Target, actin-related protein 2/3 complex subunit 3 from Panagrolaimus (possibly a single domain of it): MIYDKKYHSSFNDTDYPSIAQMMSLPFKNFYDVKNTNKDIIDEALGFYQQAMDADTYLIHGDADRTLIYLFLFITECCKCCLYAKDALTAWERLRLLVDEKILPIPGDVGFPFNAYYGRPKNAREKYFLRSYLMQLEQECIERFFMIVYKNTDDPREDWLSFGKQTFLGHHFKLNA

Starting nanobody (VHH): EVQLVESGGGLVQAGGSLRLSCVASGITLENSFLAWYRQPPGNERDWVATILYRNTRYADSVKGRFTVSRDNAKNTLYLQMNSLEPEDTATYYCWDKWRDIWGQGTLVTVSS

Predicted structure:
Amino acid sequence: MIYDKKYHSSFNDTDYPSIAQMMSLPFKNFYDVKNTNKDIIDEALGFYQQAMDADTYLIHGDADRTLIYLFLFITECCKCCLYAKDALTAWERLRLLVDEKILPIPGDVGFPFNAYYGRPKNAREKYFLRSYLMQLEQECIERFFMIVYKNTDDPREDWLSFGKQTFLGHHFKLNA
Amino acid sequence: EVQLVESGGGLVQAGGSLRLSCVASGITLENSFLAWYRQPPGNERDWVATILYRNTRYADSVKGRFTVSRDNAKNTLYLQMNSLEPEDTATYYCWDKWRDIWGQGTLVTVSS
Repeated sequence: MIYDKKYHSSFNDTDYPSIAQMMSLPFKNFYDVKNTNKDIIDEALGFYQQAMDADTYLIHGDADRTLIYLFLFITECCKCCLYAKDALTAWERLRLLVDEKILPIPGDVGFPFNAYYGRPKNAREKYFLRSYLMQLEQECIERFFMIVYKNTDDPREDWLSFGKQTFLGHHFKLNA
Repeated sequence: EVQLVESGGGLVQAGGSLRLSCVASGITLENSFLAWYRQPPGNERDWVATILYRNTRYADSVKGRFTVSRDNAKNTLYLQMNSLEPEDTATYYCWDKWRDIWGQGTLVTVSS
């Protein structure tokens, strides 16, 4: 079972800094209508469904580790929205996920892929990594909500069905 | 036909306040992804504020001075602008992001 499809970050060839072998990529303000360049969040949302259907994901670089983090986060978003009675309830659950829940990051007990990541070297690196990922998550939920709920109370079922699966070790596998 | 119509612009002295309105017809704003943008003279449109349900976000240049809100009963989006500065001079537009619909704009001029 070897993932052979090319759903890898275009940013693997860049020289942005990494913490825990996870590249700290810039991302755009979603509301900036002048900036049409795709960022790492656009890549993650664009690749999500195909990446989650793969048997094994092969890591090609440090930007792919940022993608994988976002795939795990998008799966958590799907779980939050699953069986929500309407779009407002789903949005409130997404806000709680970002504002209240402290998700594990590389190096934490409970992060599912520690074997495929490095870890922060010290408390300062851990603080910066957590801060970066929280900002990334805050931008991601707005774009995710736009895709899944787009002006309706009826979500895209083909997205939310991924929330029924346990991706943290059952169906999504990494190969470095 | 779907329309967004801005109003409330005008001439105001620095330090003053204005409230802009954006009235929607042909759509319901209650569950819409809505924003205010502004276009300073001779410049491109800049993002000002966004509202989705009760979640609001603001550009750094307007935080603490501007407040976006929505009145679902009147199907109207508002922008309350306080402590206005000459750099706030622009044509202000409302935008429905989900439908990609813009209003015609309302001019705000802030004199020193």

The site combined a target loop spanning N29 to K34 with a helical surface bearing L88, W91, E139, E142, F145 and M146. The binder's framework lay against the loop, while its CDRs reached onto the helices. Residues are numbered sequentially along each chain, not by an antibody scheme. All structures and outcomes here were predicted computationally, and none was tested by experiment.

## Step 1: T50Y/L52M

In the binder's CDR2, T50 touched target Y31, and L52 lay against target W91 and F145. The double edit came out behind the parent in the prediction. No reliable pose emerged; crowding by the tyrosine was plausible, but the two effects could not be separated.

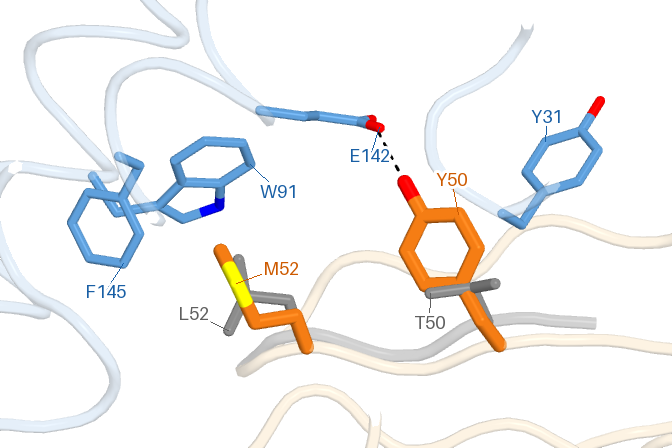
T50Y/L52M near target Y31, W91, E142 and F145, with old side chains gray, new ones orange and target residues blue. Here and below, any dashes link polar atoms that lie close in one sampled model; only those that persist from model to model count as bonds in the text.

## Step 2: R57L

Binder R57, also in CDR2, contacted target Y31 and formed salt bridges with target E139 and E142. Leucine put the design far behind. The variant could not be placed with confidence, probably because a short, neutral side chain could not pair with the glutamates.

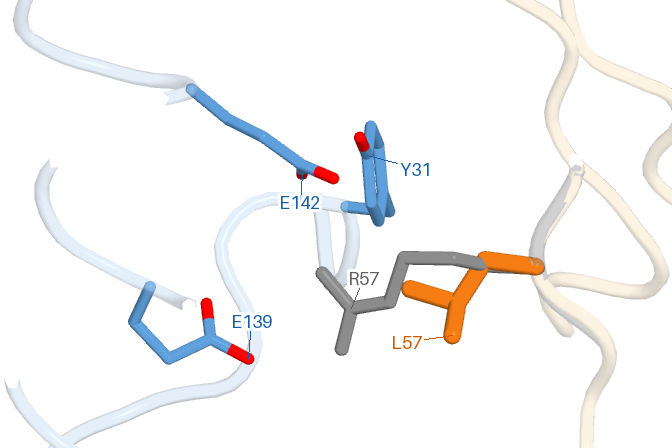
R57L laid onto the parent's pose, with target Y31, E139 and E142.

## Step 3: K97M/W98T

In CDR3, K97 touched target F30 and M146, while W98 covered target F145, M146, K150 and N151. This pair came out far behind the parent. Its position on the target was uncertain, and losing the charge, the large ring or both could have been responsible.

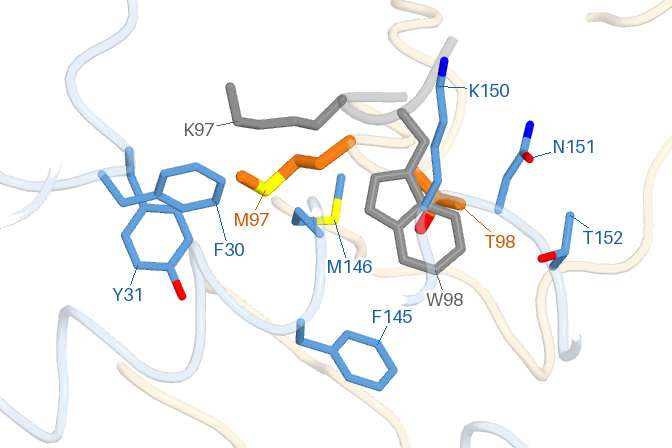
K97M/W98T with target F30, Y31, F145, M146 and K150.

## Step 4: L52Y/Y53S

Binder L52 and Y53 both rested on target W91 and F145, and Y53 also reached target L88. The prediction placed the variant far behind. It lacked a dependable pose, suggesting that a ring at position 52 could not stand in for the original pair.

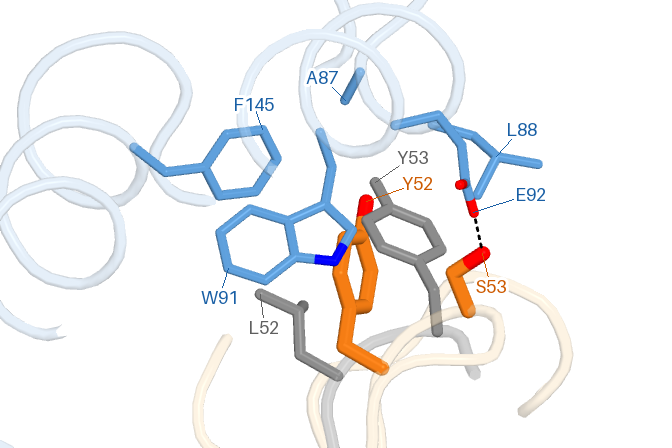
L52Y/Y53S with target A87, L88, W91 and F145.

## Step 5: T50V

Binder T50 had target Y31 as its only partner. Valine came out about level with the parent and was not kept. It preserved that contact, and binder N55 gained one with target R95. Since valine resembles threonine in shape, the hydroxyl appeared dispensable.

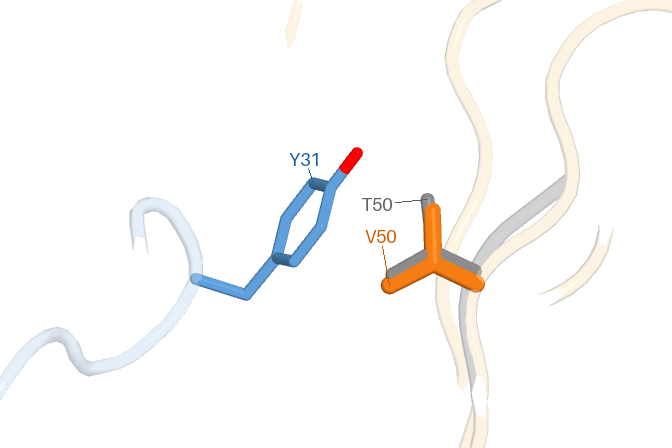
T50V beside target Y31.

## Step 6: F33W/W98R

F33 in CDR1 sat against target Y31 and M146, and binder W98 against target F145, M146, K150 and N151. Together the edits came out ahead in the prediction, and this design became the parent. W33 contacted target F145 and M146, while R98 hydrogen-bonded to the backbone of target K150. Either the broader ring or the new bond may have helped, but neither edit was isolated.

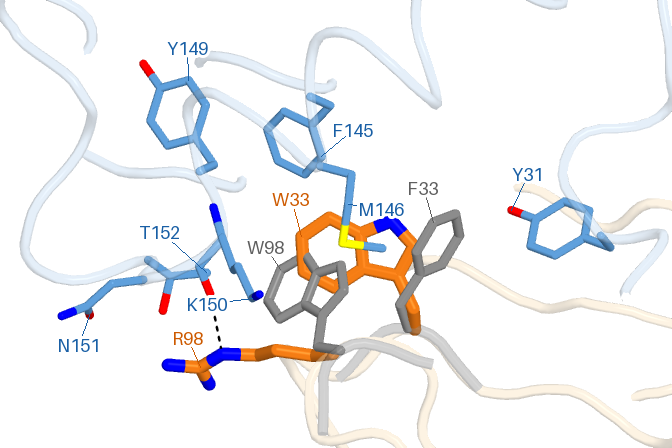
F33W/W98R with target Y31, F145, M146 and K150.

## Step 7: N55L

N55 in CDR2 touched target W91 and R95. With leucine, the design fell far behind its parent. No trustworthy pose was found; a bulkier, wholly nonpolar group may have been ill suited to a spot beside a charged arginine.

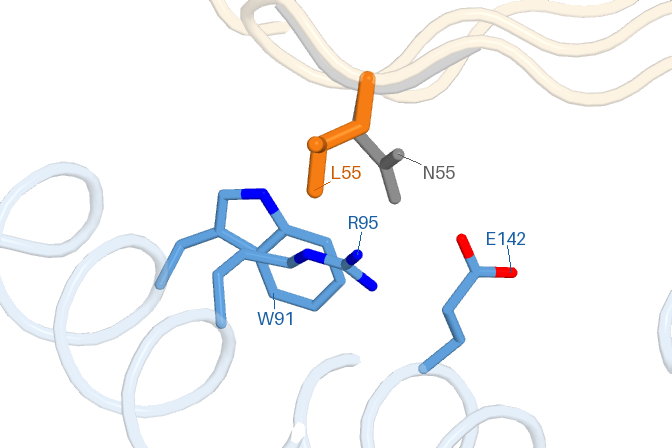
N55L laid onto the parent's pose, with target W91, R95 and E142.

## Step 8: R98F

Binder R98 donated a hydrogen bond to the backbone of target K150. Phenylalanine came out ahead and was carried forward. Its ring nestled against target F145, M146, Y149, K150 and T152, so covering this largely hydrophobic patch seemed to be worth more than a single polar bond.

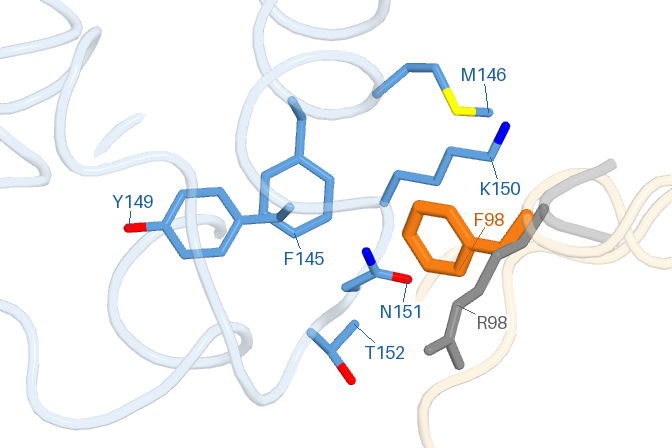
R98F with target F145, M146, Y149, K150 and T152.

## Step 9: K97M

Binder K97 ran alongside target F30, Y31 and M146. Methionine left the design far behind in the prediction. The pose was unresolved. As methionine offers a similar flexible chain, the lysine's charged tip probably mattered, although no salt bridge accounted for this.

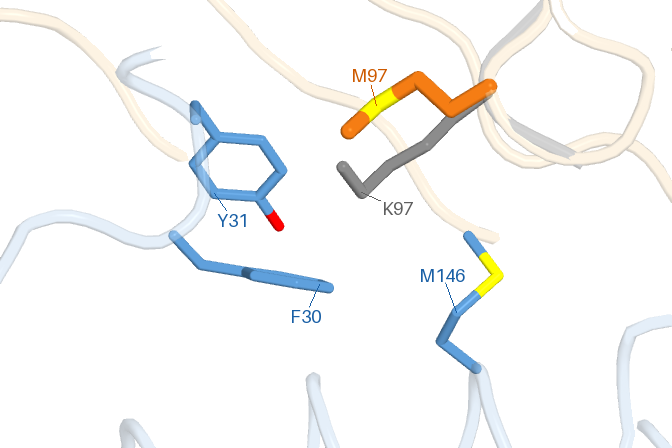
K97M laid onto the parent's pose, with target F30, Y31 and M146.

## Step 10: L52G

Binder L52 bridged target W91 and F145. The glycine variant came out far behind. It had no well-defined placement, likely because removing the side chain emptied a hydrophobic space and loosened CDR2.

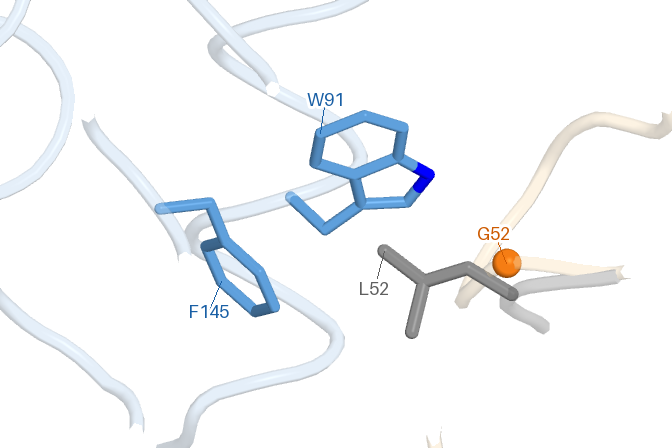
L52G laid onto the parent's pose, with target W91 and F145.

## Step 11: K97R

The parent's K97 contacted target F30, Y31 and M146. Arginine came out behind. It still touched target F30 and M146 and added a hydrogen bond to the F30 backbone, but no longer met Y31. Retaining the charge may have made it less costly than methionine, though the wider tip apparently fitted less well than lysine's.

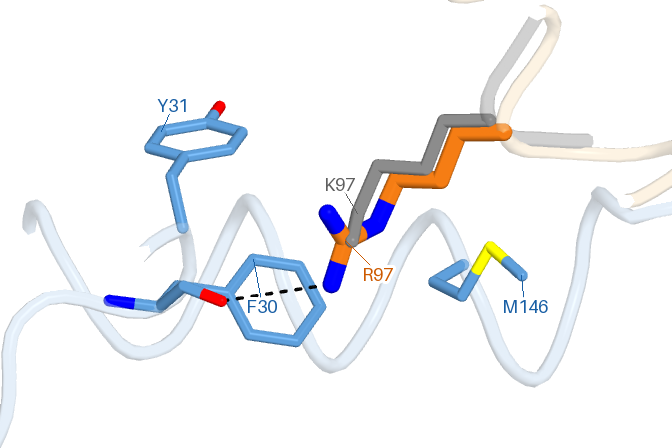
K97R with target F30, Y31 and M146.

## Step 12: N55S

Binder N55 lay against target W91 and R95. The prediction put serine ahead, making this design the parent. S55 gave up target R95 but stayed against W91 and formed a hydrogen bond with it. A small polar group seemed to suit the edge of that indole, consistent with the leucine result.

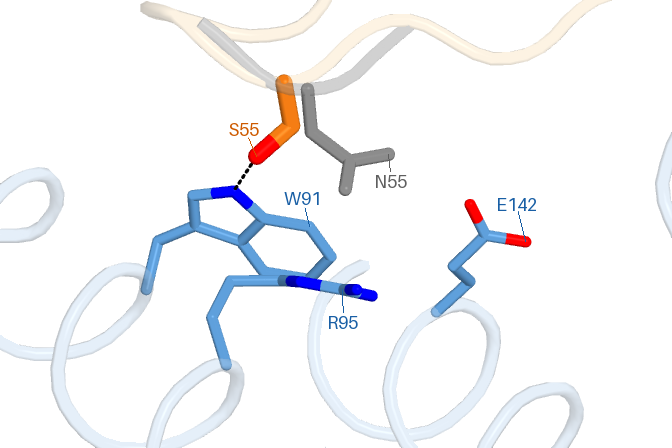
N55S with target W91, R95 and E142.

## Step 13: R57K

Binder R57 paired with target E139 and E142 and leaned on target Y31. Lysine came out far behind the parent. The binder adopted a different pose, in which K57 touched target M146. Charge alone appeared insufficient, and arginine's reach and forked end were probably needed to engage both glutamates.

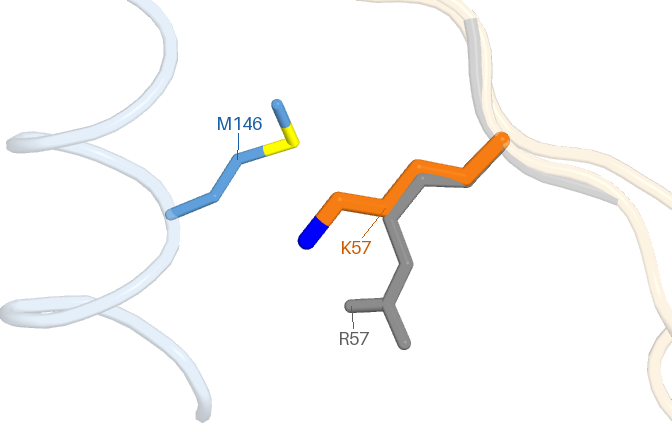
R57K with target M146, the parent laid onto the new pose.

## Step 14: Y53S

Binder Y53 spread across target A87, L88, W91 and F145. This edit finished far behind in the prediction. Serine only grazed target W91, so lost aromatic coverage was the likely cause, and it may also have contributed in step 4.

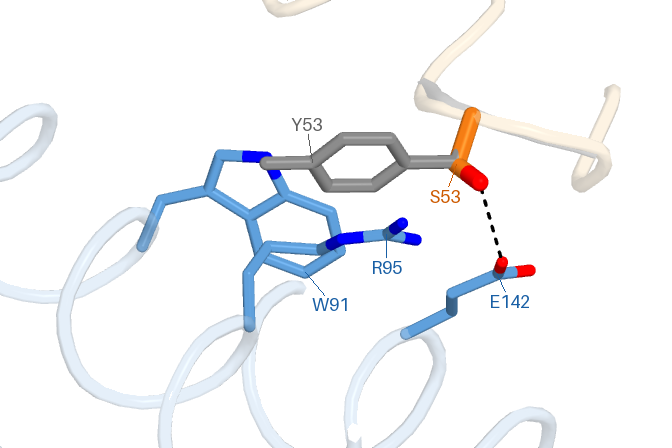
Y53S with target W91, R95 and E142, the parent laid onto the new pose.

## Step 15: L52F

The parent's L52 met target W91 and F145. Phenylalanine came out far behind. It kept both contacts, but binder Y53 lost its own with those same residues, and binder W33 traded target F30 for W91. The larger ring seemed to displace its neighbours; taken with glycine, this pointed to a narrow size tolerance.

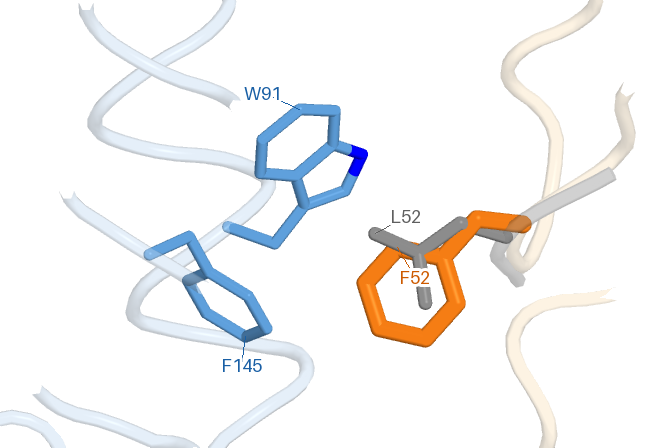
L52F with target W91 and F145.

## Step 16: W33I

By this stage binder W33 touched target F30, Y31, E142, F145 and M146, with a hydrogen bond to Y31. Isoleucine put the design behind the parent. It reached only target Y31, and binder F98 lost target T152. The smaller side chain presumably could not span loop and helix, and it had no hydrogen-bond donor.

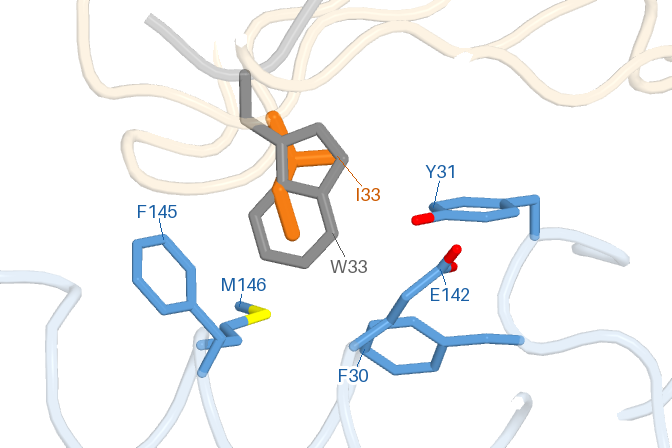
W33I with target F30, Y31, E142, F145 and M146.

## Step 17: T50F

Binder T50 abutted target Y31. The phenylalanine variant came out far behind in the prediction. F50 still touched that tyrosine, but binder W33 lost its hydrogen bond to it and binder K97 its contact. Given that valine was tolerated, excess bulk was the probable cause.

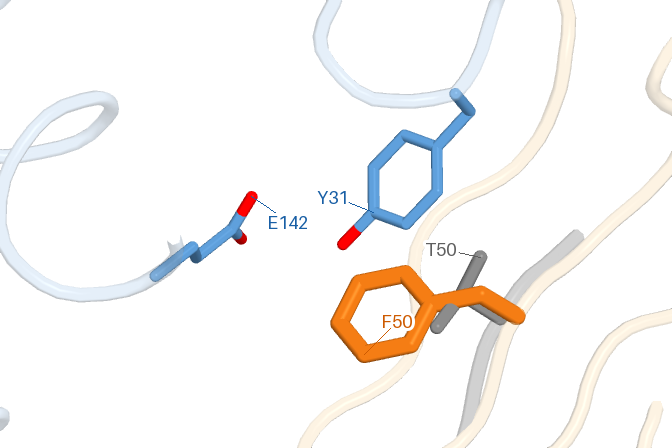
T50F with target Y31 and E142.

## Final design

The best design, from step 12, was: EVQLVESGGGLVQAGGSLRLSCVASGITLENSWLAWYRQPPGNERDWVATILYRSTRYADSVKGRFTVSRDNAKNTLYLQMNSLEPEDTATYYCWDKFRDIWGQGTLVTVSS

It carried F33W/N55S/W98F relative to the start and came out far ahead of it, with a confidently predicted interface.

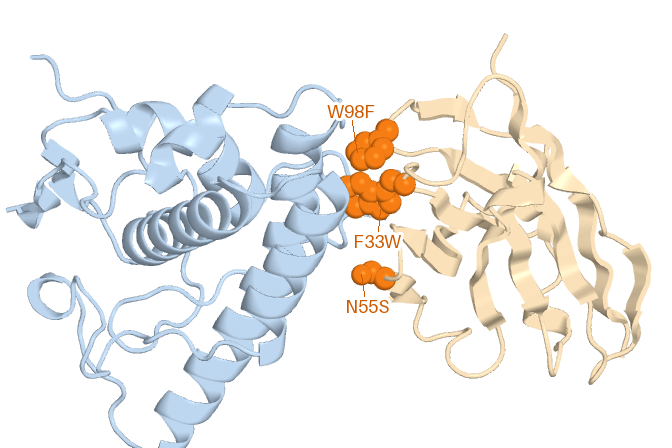
The final complex, with the target pale blue, the binder pale orange and the F33W/N55S/W98F side chains as orange spheres.

Against this target, the predictions favored aromatic side chains at three binder positions: tryptophan at 33 between target Y31 and the F145/M146 patch, tyrosine at 53 over target L88 and W91, and phenylalanine at 98 beside target F145 and Y149. Phenylalanine was preferred to arginine at 98 but was never compared directly with tryptophan. Among the binder's polar residues, they favored arginine at 57 for target E139 and E142, lysine at 97 against target F30 and Y31, and a small hydrogen-bonding serine at 55 for target W91. Binder framework residues Y37, E44, D46 and W47 held the target loop, including a salt bridge from D46 to target K34, but were not varied.

The predictions also favored modest side chains between these anchors, with threonine or valine at binder position 50 and leucine at 52. They disfavored aromatic rings at 50 or 52, smaller residues at 33, 52 or 53, leucine at 55, and even charge-preserving swaps at 57 and 97.